The target is a putative bacterial ArsR family transcriptional regulator.

Target sequence: MPPQPSEPDAADLDLPRVLRALADPVRLDIVRYAHAHPGAPCSTILADVPKSTASHHWRVLREAGLLHQEPAGRQKLNHLRKAEVDTAYPGLLDAVLAGRE

Starting nanobody, numbered sequentially along the chain: QVQLVESGGGVVQPGRSLRLSCAASGFTSGIGAMGWYRQAPGKQRELVASIDLAVDRTNYADSVKGRFTISRDNSKNTMYLQMNSLKPEDTAVYYCAKGSPGSYRGKMDYWGQGTQVTVSS

Here is the predicted structure of the unmutated complex.
């Protein structure tokens, strides 16, 4: 079993990995957007970013357990895993979502 | 690749209203910041209003608070500036601007050509 599955179970969330995923201005914006717009497709969120750069951001957020990506045909729909992260780390995402910088 | 086109400028009497539009085209992300800046003759360009696209959080220059409203159409990549109770000191070229996703402290990477607003009796 790979040590970091594509979307870890809530019991396997890792605080350093979550914090590293949040330590980027683009990923902070993605997390805030996904909270405000549940189910937004990737193409709506990151349209003017190179594909390899966009893929990196999606992977980092998914593997940290912050984001669930639901397949919908050719698209992936993004859901912030707020309830699971709040259970593991109470108050963490609330601070991220309330603050801008 | 991103193009910003302003419209809606003109000459108006004090106390009247104008609505500026900024149509964005090209590959545009749903995150980042957009804003309106203005530059009067002999002055530096200044921020008038901005909006964080992820959460629609707005910010205004003190000189326009309560008179100007920034908004956007969620479906059209179009930003608006409603300018009410216009004063002669609002006379300037107004520029639409957009930052890239994650731009540091609202840095703007794309700029429109500007539209003239003149408030005079």
């Amino acid at each position: 079993m790979p040590p970091q599955p594509s979307e870890p179970d809530a019991a396997d969330l890792d605080l350093p990995r979550v914090l590293r995923a949040l330590a980027d201005p683009v990923r902070l914006d993605i997390v805030r957007y996904a909270h405000a717009h549940p189910g937004a497709p990737c193409s709506t969120i990151l349209a003017d970013v190179p594909k390899s750069t966009a893929s990196h951001h999606w992977r980092v957020l998914r593997e940290a357990g912050l984001l669930h990506q639901e397949p919908a045909g050719r698209q992936k729909l993004n859901h912030l895993r707020k309830a699971e992260v709040d259970t593991a780390y109470p108050g963490l995402l609330d601070a991220v979502l309330a603050g801008r910088e | 690749q991103v193009q910003l086109v302003e419209s809606g400028g003109g000459v108006v009497q004090p106390g009247r209203s104008l609505r500026l539009s900024c149509a964005a085209s090209g590959f545009t992300s749903g995150i980042g910041a957009m804003g309106w800046y203005r530059q009067a003759p002999g002055k530096q360009r200044e921020l008038v209003a901005s909006i964080d696209l992820a959460v629609d959080r707005t910010n205004y220059a003190d000189s326009v608070k309560g008179r100007f409203t920034i908004s956007r159409d969620n479906s059209k990549n179009t930003m608006y500036l409603q300018m009410n109770s216009l004063k002669p000191e609002d006379t300037a070229v107004y520029y639409c601007a957009k930052g890239s996703p994650g731009s540091y402290r609202g840095k703007m990477d794309y700029w429109g050509q500007g539209t003239q607003v003149t408030v005079s009796s």

All structures and binding outcomes here are computed rather than measured.

## Design 1

Pro101→Leu is expected to weaken binding. In the starting nanobody, our first template, this CDR3 proline rests against target Leu46, Asp48 and Val49. With leucine, no reliable complex emerges. Both side chains are nonpolar, so the ring's compact shape or its restraint on the backbone probably matters.

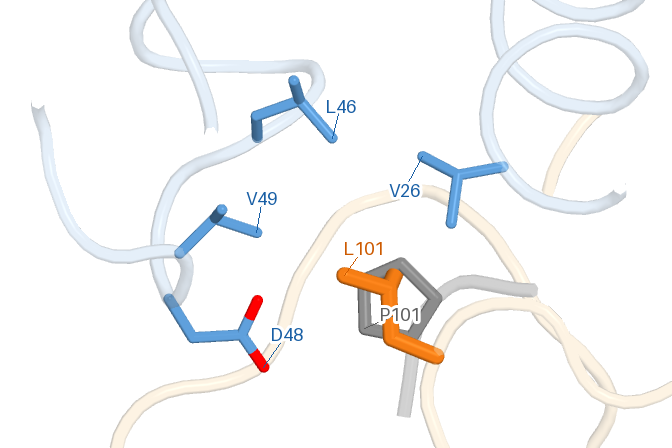
Pro101→Leu near target Val26, Leu46, Asp48 and Val49, with the old side chain gray, the new one orange and target residues blue. Each close-up shows one of several predicted models, with close polar atoms joined by dashes; the text follows the consensus of the predictions, so the two can differ.

## Design 2

The computed binding call for Ala54→Gln + Pro101→Ala is a loss. The template sets CDR2 Ala54 against target Tyr33, whereas this variant cannot be placed with confidence. Losing the proline again is a plausible cause, though the longer glutamine may contribute.

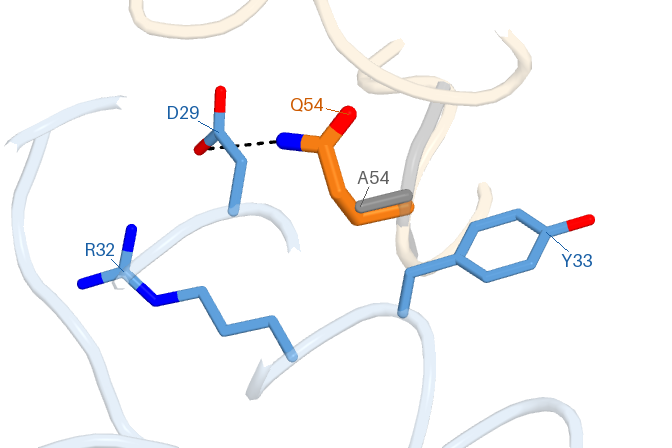
Ala54→Gln near target Asp29, Arg32 and Tyr33.

## Design 3

With Ser29→Ala + Arg105→Tyr, predicted binding goes down. CDR1 Ser29 contacts target Leu46 and hydrogen-bonds to target Ala47 and Asp48, while CDR3 Arg105 only grazes target Glu101. The variant has no dependable pose. The missing serine hydroxyl is the likelier cause, but the mutations are not separated.

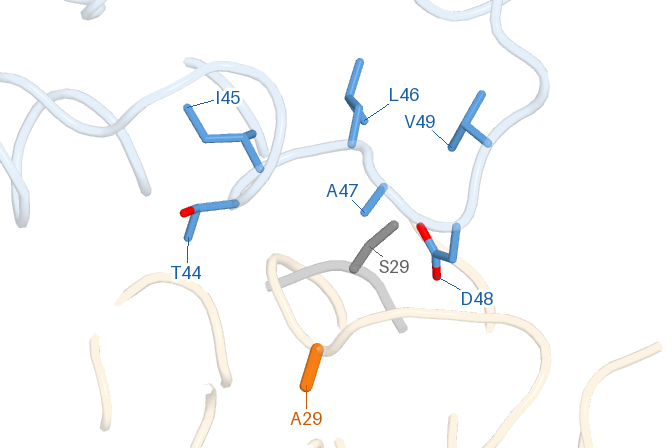
Ser29→Ala beside the target stretch from Thr44 to Val49.

## Design 4

Our calculations indicate that Asp52→Asn strongly favors complex formation. CDR2 Asp52 forms a salt bridge with target Arg100, whereas asparagine merely brushes target Asp29. Binder Ala54 now settles against that aspartate, and binder Arg57 hydrogen-bonds to the backbone of target Gly99. Removing a negative charge may let CDR2 approach the acidic side chain, outweighing the lost bridge. This design becomes the template.

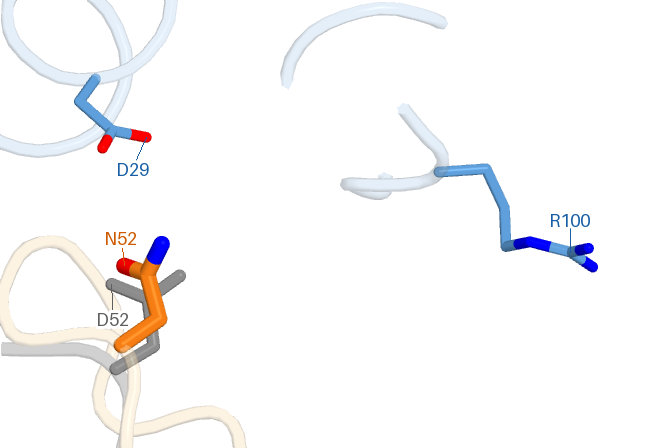
Asp52→Asn with target Asp29 and Arg100.

## Design 5

The Leu53→Thr form is predicted to perform far worse than the template. CDR2 Leu53 lightly touches target Tyr33, and threonine keeps no lasting contact. So small a contact does not explain so large a loss; leucine may help shape the loop.

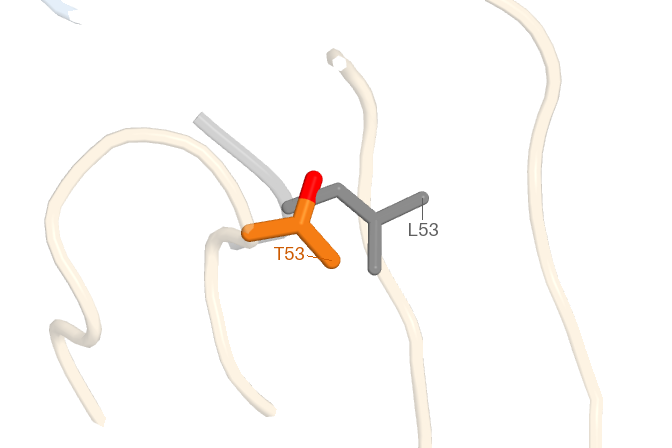
Leu53→Thr, with no target residue close enough to draw.

## Design 6

Asn52→His + Ala54→Leu within CDR2 strongly disfavors modelled binding. Both original residues lie by target Asp29, and enlarging them leaves no convincing complex. Space there may be tight, though either mutation could be responsible.

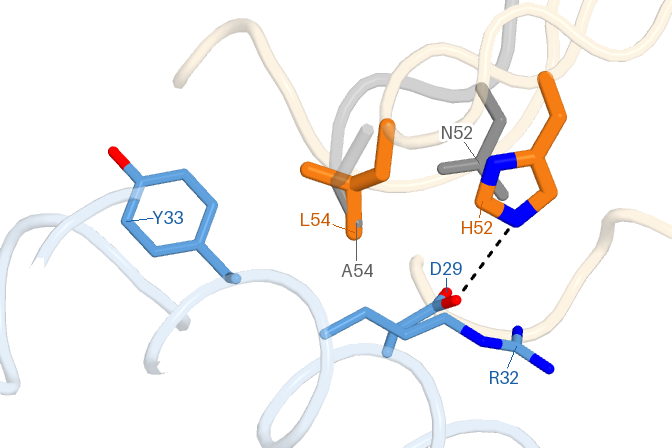
Asn52→His + Ala54→Leu near target Asp29, Arg32 and Tyr33.

## Design 7

Thr28→Ile + Ser100→Lys is expected to strengthen binding. Before and after, CDR1 position 28 skims target Thr44 and Ala47, and CDR3 position 100 skims target Asp48, so the contacts leave the gain unexplained. Lysine might attract the aspartate at a distance, or isoleucine might steady CDR1. Both mutations join the template.

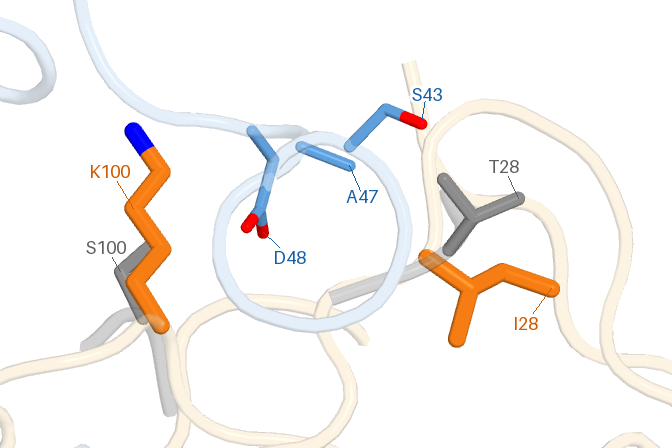
Thr28→Ile + Ser100→Lys near target Ser43, Ala47 and Asp48.

## Design 8

The computed call for Gly30→Pro + Leu53→Thr is a loss of binding. CDR1 Gly30 makes backbone hydrogen bonds with target Thr44 and Ile45. Proline, which has no amide hydrogen to donate, instead packs against both and against target Tyr33. Binder Ser29 rearranges its hydrogen bonds, binder Phe27 leaves target Ala47, and binder Thr53 holds no steady contact. The threonine, unfavorable alone in design 5, could account for the loss.

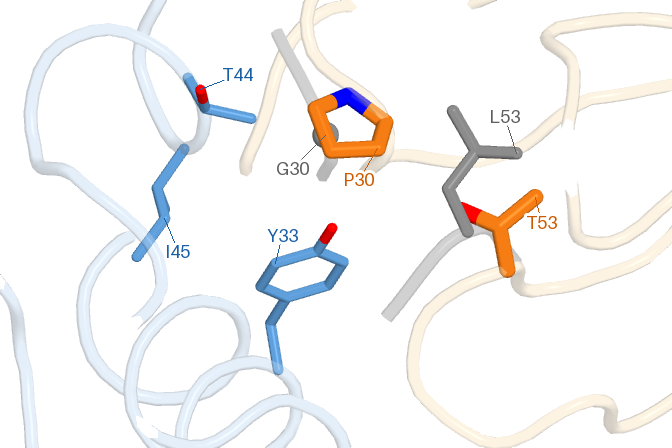
Gly30→Pro + Leu53→Thr with target Tyr33, Thr44 and Ile45.

## Design 9

With Ile31→Leu, predicted binding drops sharply. CDR1 Ile31 nestles among target Asp29, Tyr33, Ile45 and Leu46. Leucine exchanges target Leu46 for Ile30, and binder Ser29 trades its hydrogen bonds with target Ala47 and Asp48 for one to the Ile45 backbone. Since the two side chains are isomers, this patch appears sensitive to where the chain branches.

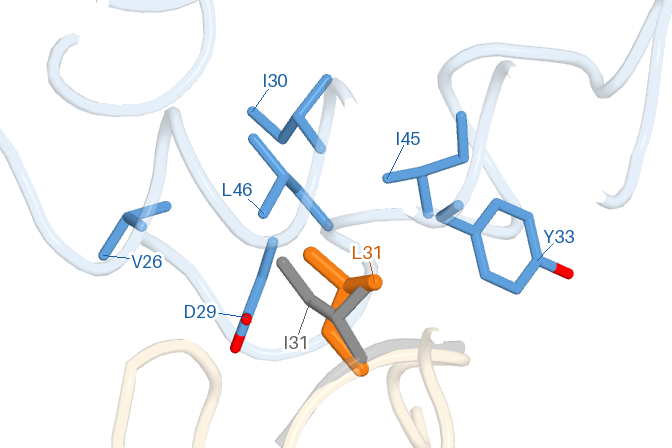
Ile31→Leu among target Asp29, Ile30, Tyr33, Ile45 and Leu46.

## Design 10

Our calculations indicate that Ile31→Leu + Leu53→Thr strongly disfavors complex formation. Binder Leu31 and Ser29 rearrange as in design 9, while binder Thr53 just reaches target Tyr33 and His37. Each mutation fares badly alone, and a hydrogen bond gained between the binder's Gly102 backbone and target Asp29 does not rescue the pair.

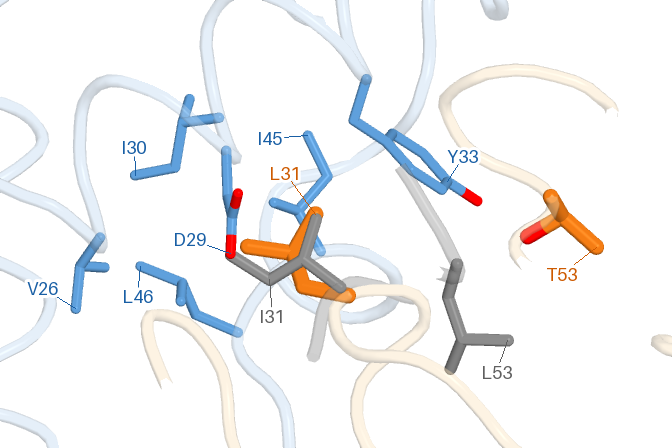
Ile31→Leu + Leu53→Thr with target Asp29, Ile30, Tyr33 and Ile45.

## Design 11

The Gly30→Pro + Tyr104→Arg form is predicted to perform better than the template. CDR3 Tyr104 lies against target Glu101. Arginine keeps that contact, forms salt bridges with target Asp29 and Glu101, and hydrogen-bonds to the backbone of target Pro25. These gains plausibly outweigh its closeness to the like-charged target Arg32.

Binder Pro30 again meets target Tyr33, Thr44 and Ile45. Binder Ser29 switches to the target's Ile45 backbone as in design 9, so that switch alone is unlikely to explain the earlier loss. Neither mutation is tested singly, and both enter the template.

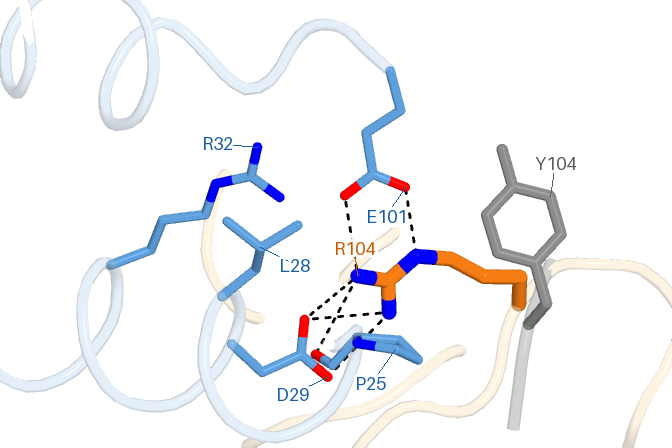
Tyr104→Arg with target Pro25, Asp29, Arg32 and Glu101.

## Design 12

Pro30→Val + Val55→Gly within the binding loops disfavors modelled binding. Binder Val30 keeps target Tyr33 and Thr44 but misses Ile45, while glycine gives up the contacts of CDR2 Val55 with target Arg32 and Gly99. The nanobody shifts, and its Ile31 and Ala54 also lose packing. Either mutation could have unseated it.

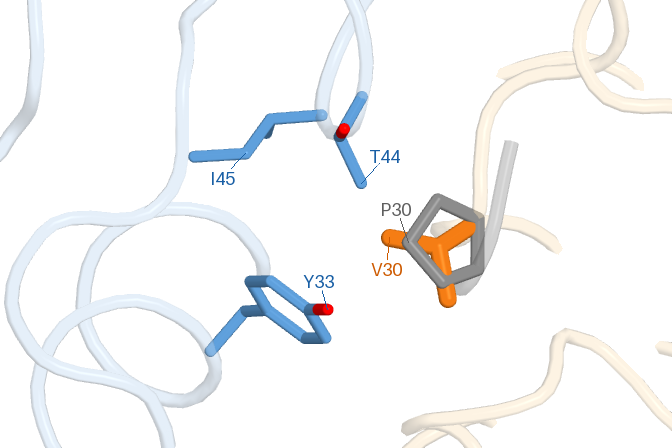
Pro30→Val with target Tyr33, Thr44 and Ile45.

## Design 13

Phe27→His is expected to weaken binding greatly. CDR1 Phe27 leans on target Ala47, but the more polar histidine hydrogen-bonds to target Asp29 in an altered pose. Binder Gly102 and Arg104 lose their hydrogen bonds to target Asp29 and Pro25, respectively. The nonpolar ring may therefore help orient the whole nanobody.

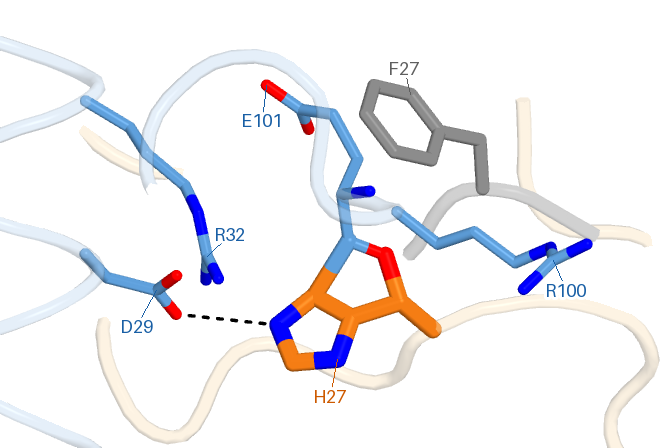
Phe27→His near target Asp29, Arg32, Arg100 and Glu101, with the old binder laid onto the new pose.

## Design 14

The computed binding call for Gly32→Asn + Ala54→Arg is a large loss. CDR1 Gly32 sits at the edge of target Asp29, and binder Ala54 fits against target Asp29 and Arg32. The variant finds no reliable placement, perhaps through crowding at either site or repulsion between the arginines.

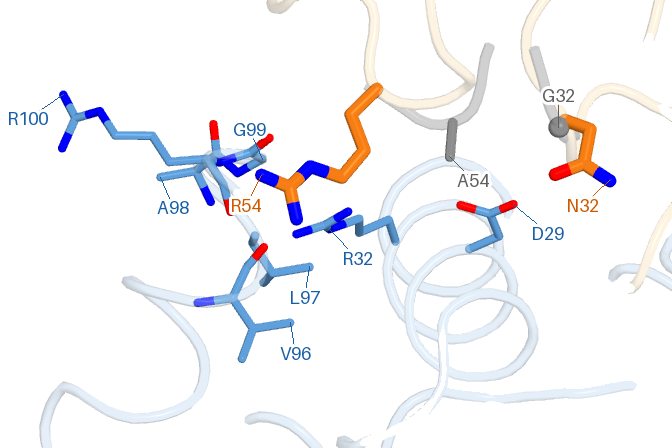
Gly32→Asn + Ala54→Arg laid onto the template's pose, near target Asp29, Arg32 and Val96 to Arg100.

## Design 15

With Ala54→Arg + Arg104→Asp, predicted binding falls steeply. Binder Arg54 presses a positive charge against target Arg32. Binder Asp104 makes no persistent contact, forfeiting the salt bridges to target Asp29 and Glu101. Both new charges look mismatched to their surroundings, and their shares of the loss are unknown.

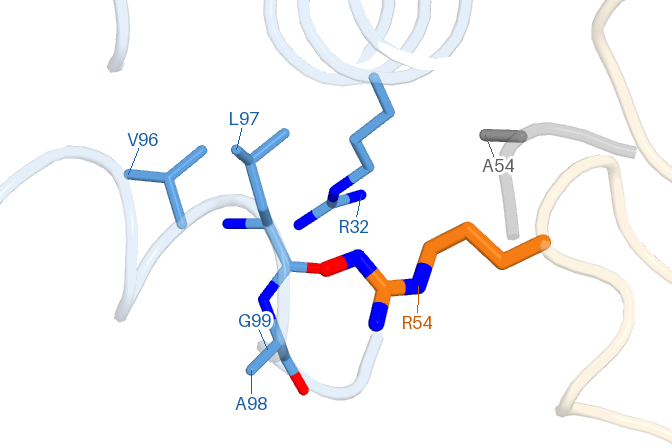
Ala54→Arg near target Arg32 and Val96 to Gly99, with the old binder laid onto the new pose.

## Design 16

Our calculations indicate that Ser29→Pro + Lys100→Ser strongly disfavors complex formation. Proline contacts target Asp48 but cannot supply serine's hydrogen bond to the target's Ile45 backbone. Binder position 100 stays peripheral, and binder Tyr110 loses its hydrogen bond to target Asp48. The missing bonds and the removed positive charge could each contribute.

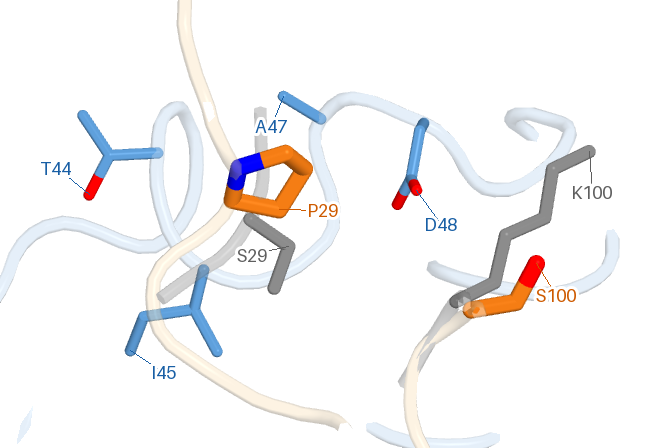
Ser29→Pro + Lys100→Ser with target Thr44, Ile45, Ala47 and Asp48.

## Design 17

The Gly32→Lys form is predicted to perform far worse than the template. Where glycine hardly reaches target Asp29, lysine forms a salt bridge with it. However, binder Ala54 moves from target Asp29 and Arg32 to Tyr33, and binder Val55 also loses target Arg32. The long side chain seems to win its charge pair at the expense of CDR2 packing.

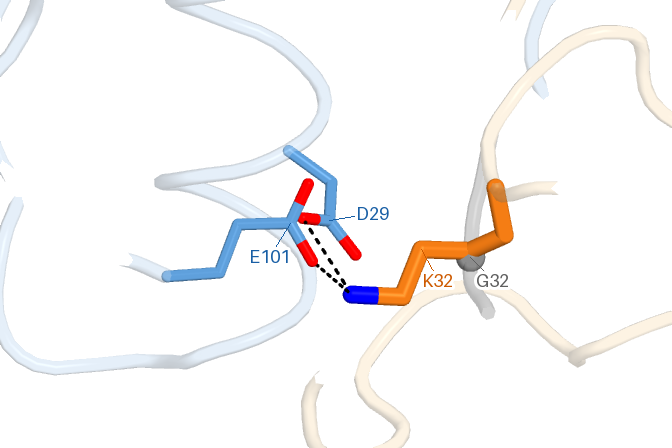
Gly32→Lys with target Asp29 and Glu101.

## Design 18

Ser29→Leu within CDR1 strongly disfavors modelled binding. Serine hydrogen-bonds to the backbone of target Ile45, which the bulkier, nonpolar leucine side chain cannot do, and no trustworthy pose results. Together with designs 3 and 16, this suggests a need for a small hydrogen-bonding residue.

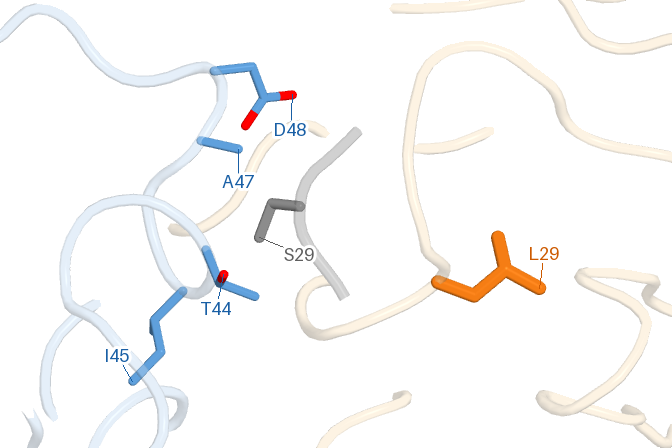
Ser29→Leu laid onto the template's pose, near target Thr44, Ile45, Ala47 and Asp48.

## Design 19

Ile31→Trp + Pro101→Leu is expected to weaken binding severely. Binder Ile31 fits against target Asp29, Ile30 and Tyr33, and binder Pro101 against target Leu46 and Val49. The variant yields no well-defined complex. The leucine is already unfavorable in design 1, and tryptophan may also overfill its site.

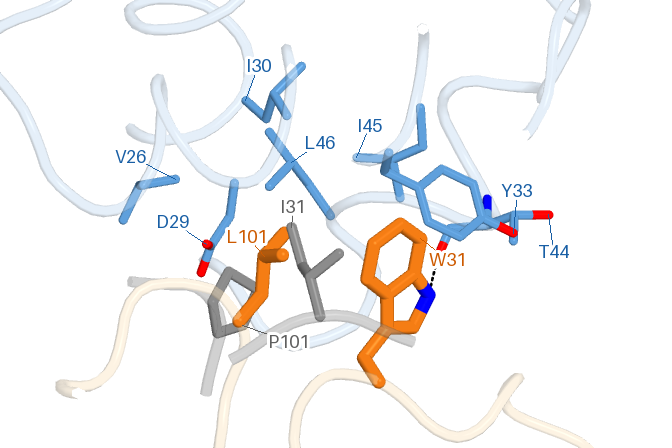
Ile31→Trp + Pro101→Leu near target Asp29, Ile30, Tyr33 and Leu46.

## What the predictions favor

The best design overall is design 11, which carries Thr28→Ile + Gly30→Pro + Asp52→Asn + Ser100→Lys + Tyr104→Arg. It is predicted to bind far better than the starting nanobody, and its interface is modelled with confidence.

Final sequence: QVQLVESGGGVVQPGRSLRLSCAASGFISPIGAMGWYRQAPGKQRELVASINLAVDRTNYADSVKGRFTISRDNSKNTMYLQMNSLKPEDTAVYYCAKGKPGSRRGKMDYWGQGTQVTVSS

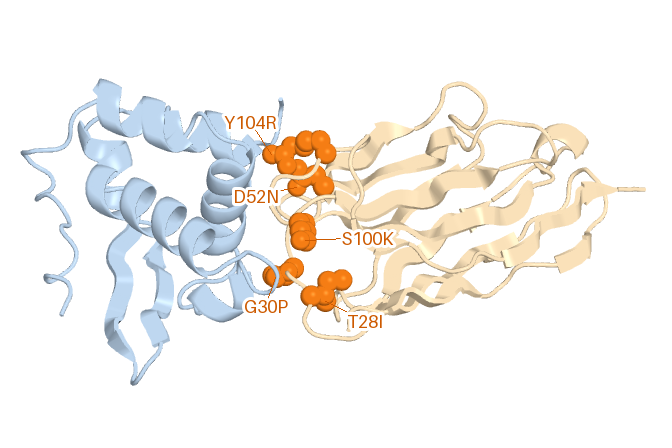
The final complex, with the target pale blue, the binder pale orange and side chains that differ from the start as orange spheres.

Along the target's Tyr33 and its Thr44 to Val49 stretch, the predictions favor closely fitted nonpolar binder residues: aromatic Phe27, β-branched Ile31 and compact Pro101, with Ser29 supplying a hydroxyl to the target backbone. Binder Pro30 also fits here, although its only gain comes alongside Arg104.

Around target Asp29 and Glu101, they favor a binder with neutral Asn52 and long, positive Arg104. Small residues at binder positions 32 and 54 appear to let CDR2 lie close, with Val55 against target Arg32. Binder Leu53 is worth keeping despite its slight contact, as is the pair Ile28 and Lys100.

In the binder, the predictions argue against acidic residues at 52 or 104, bulk at 32 or 54, positive charge at 54, and replacing Phe27, Ser29, Ile31 or Pro101. They also suggest avoiding a new salt bridge when it displaces neighboring packing.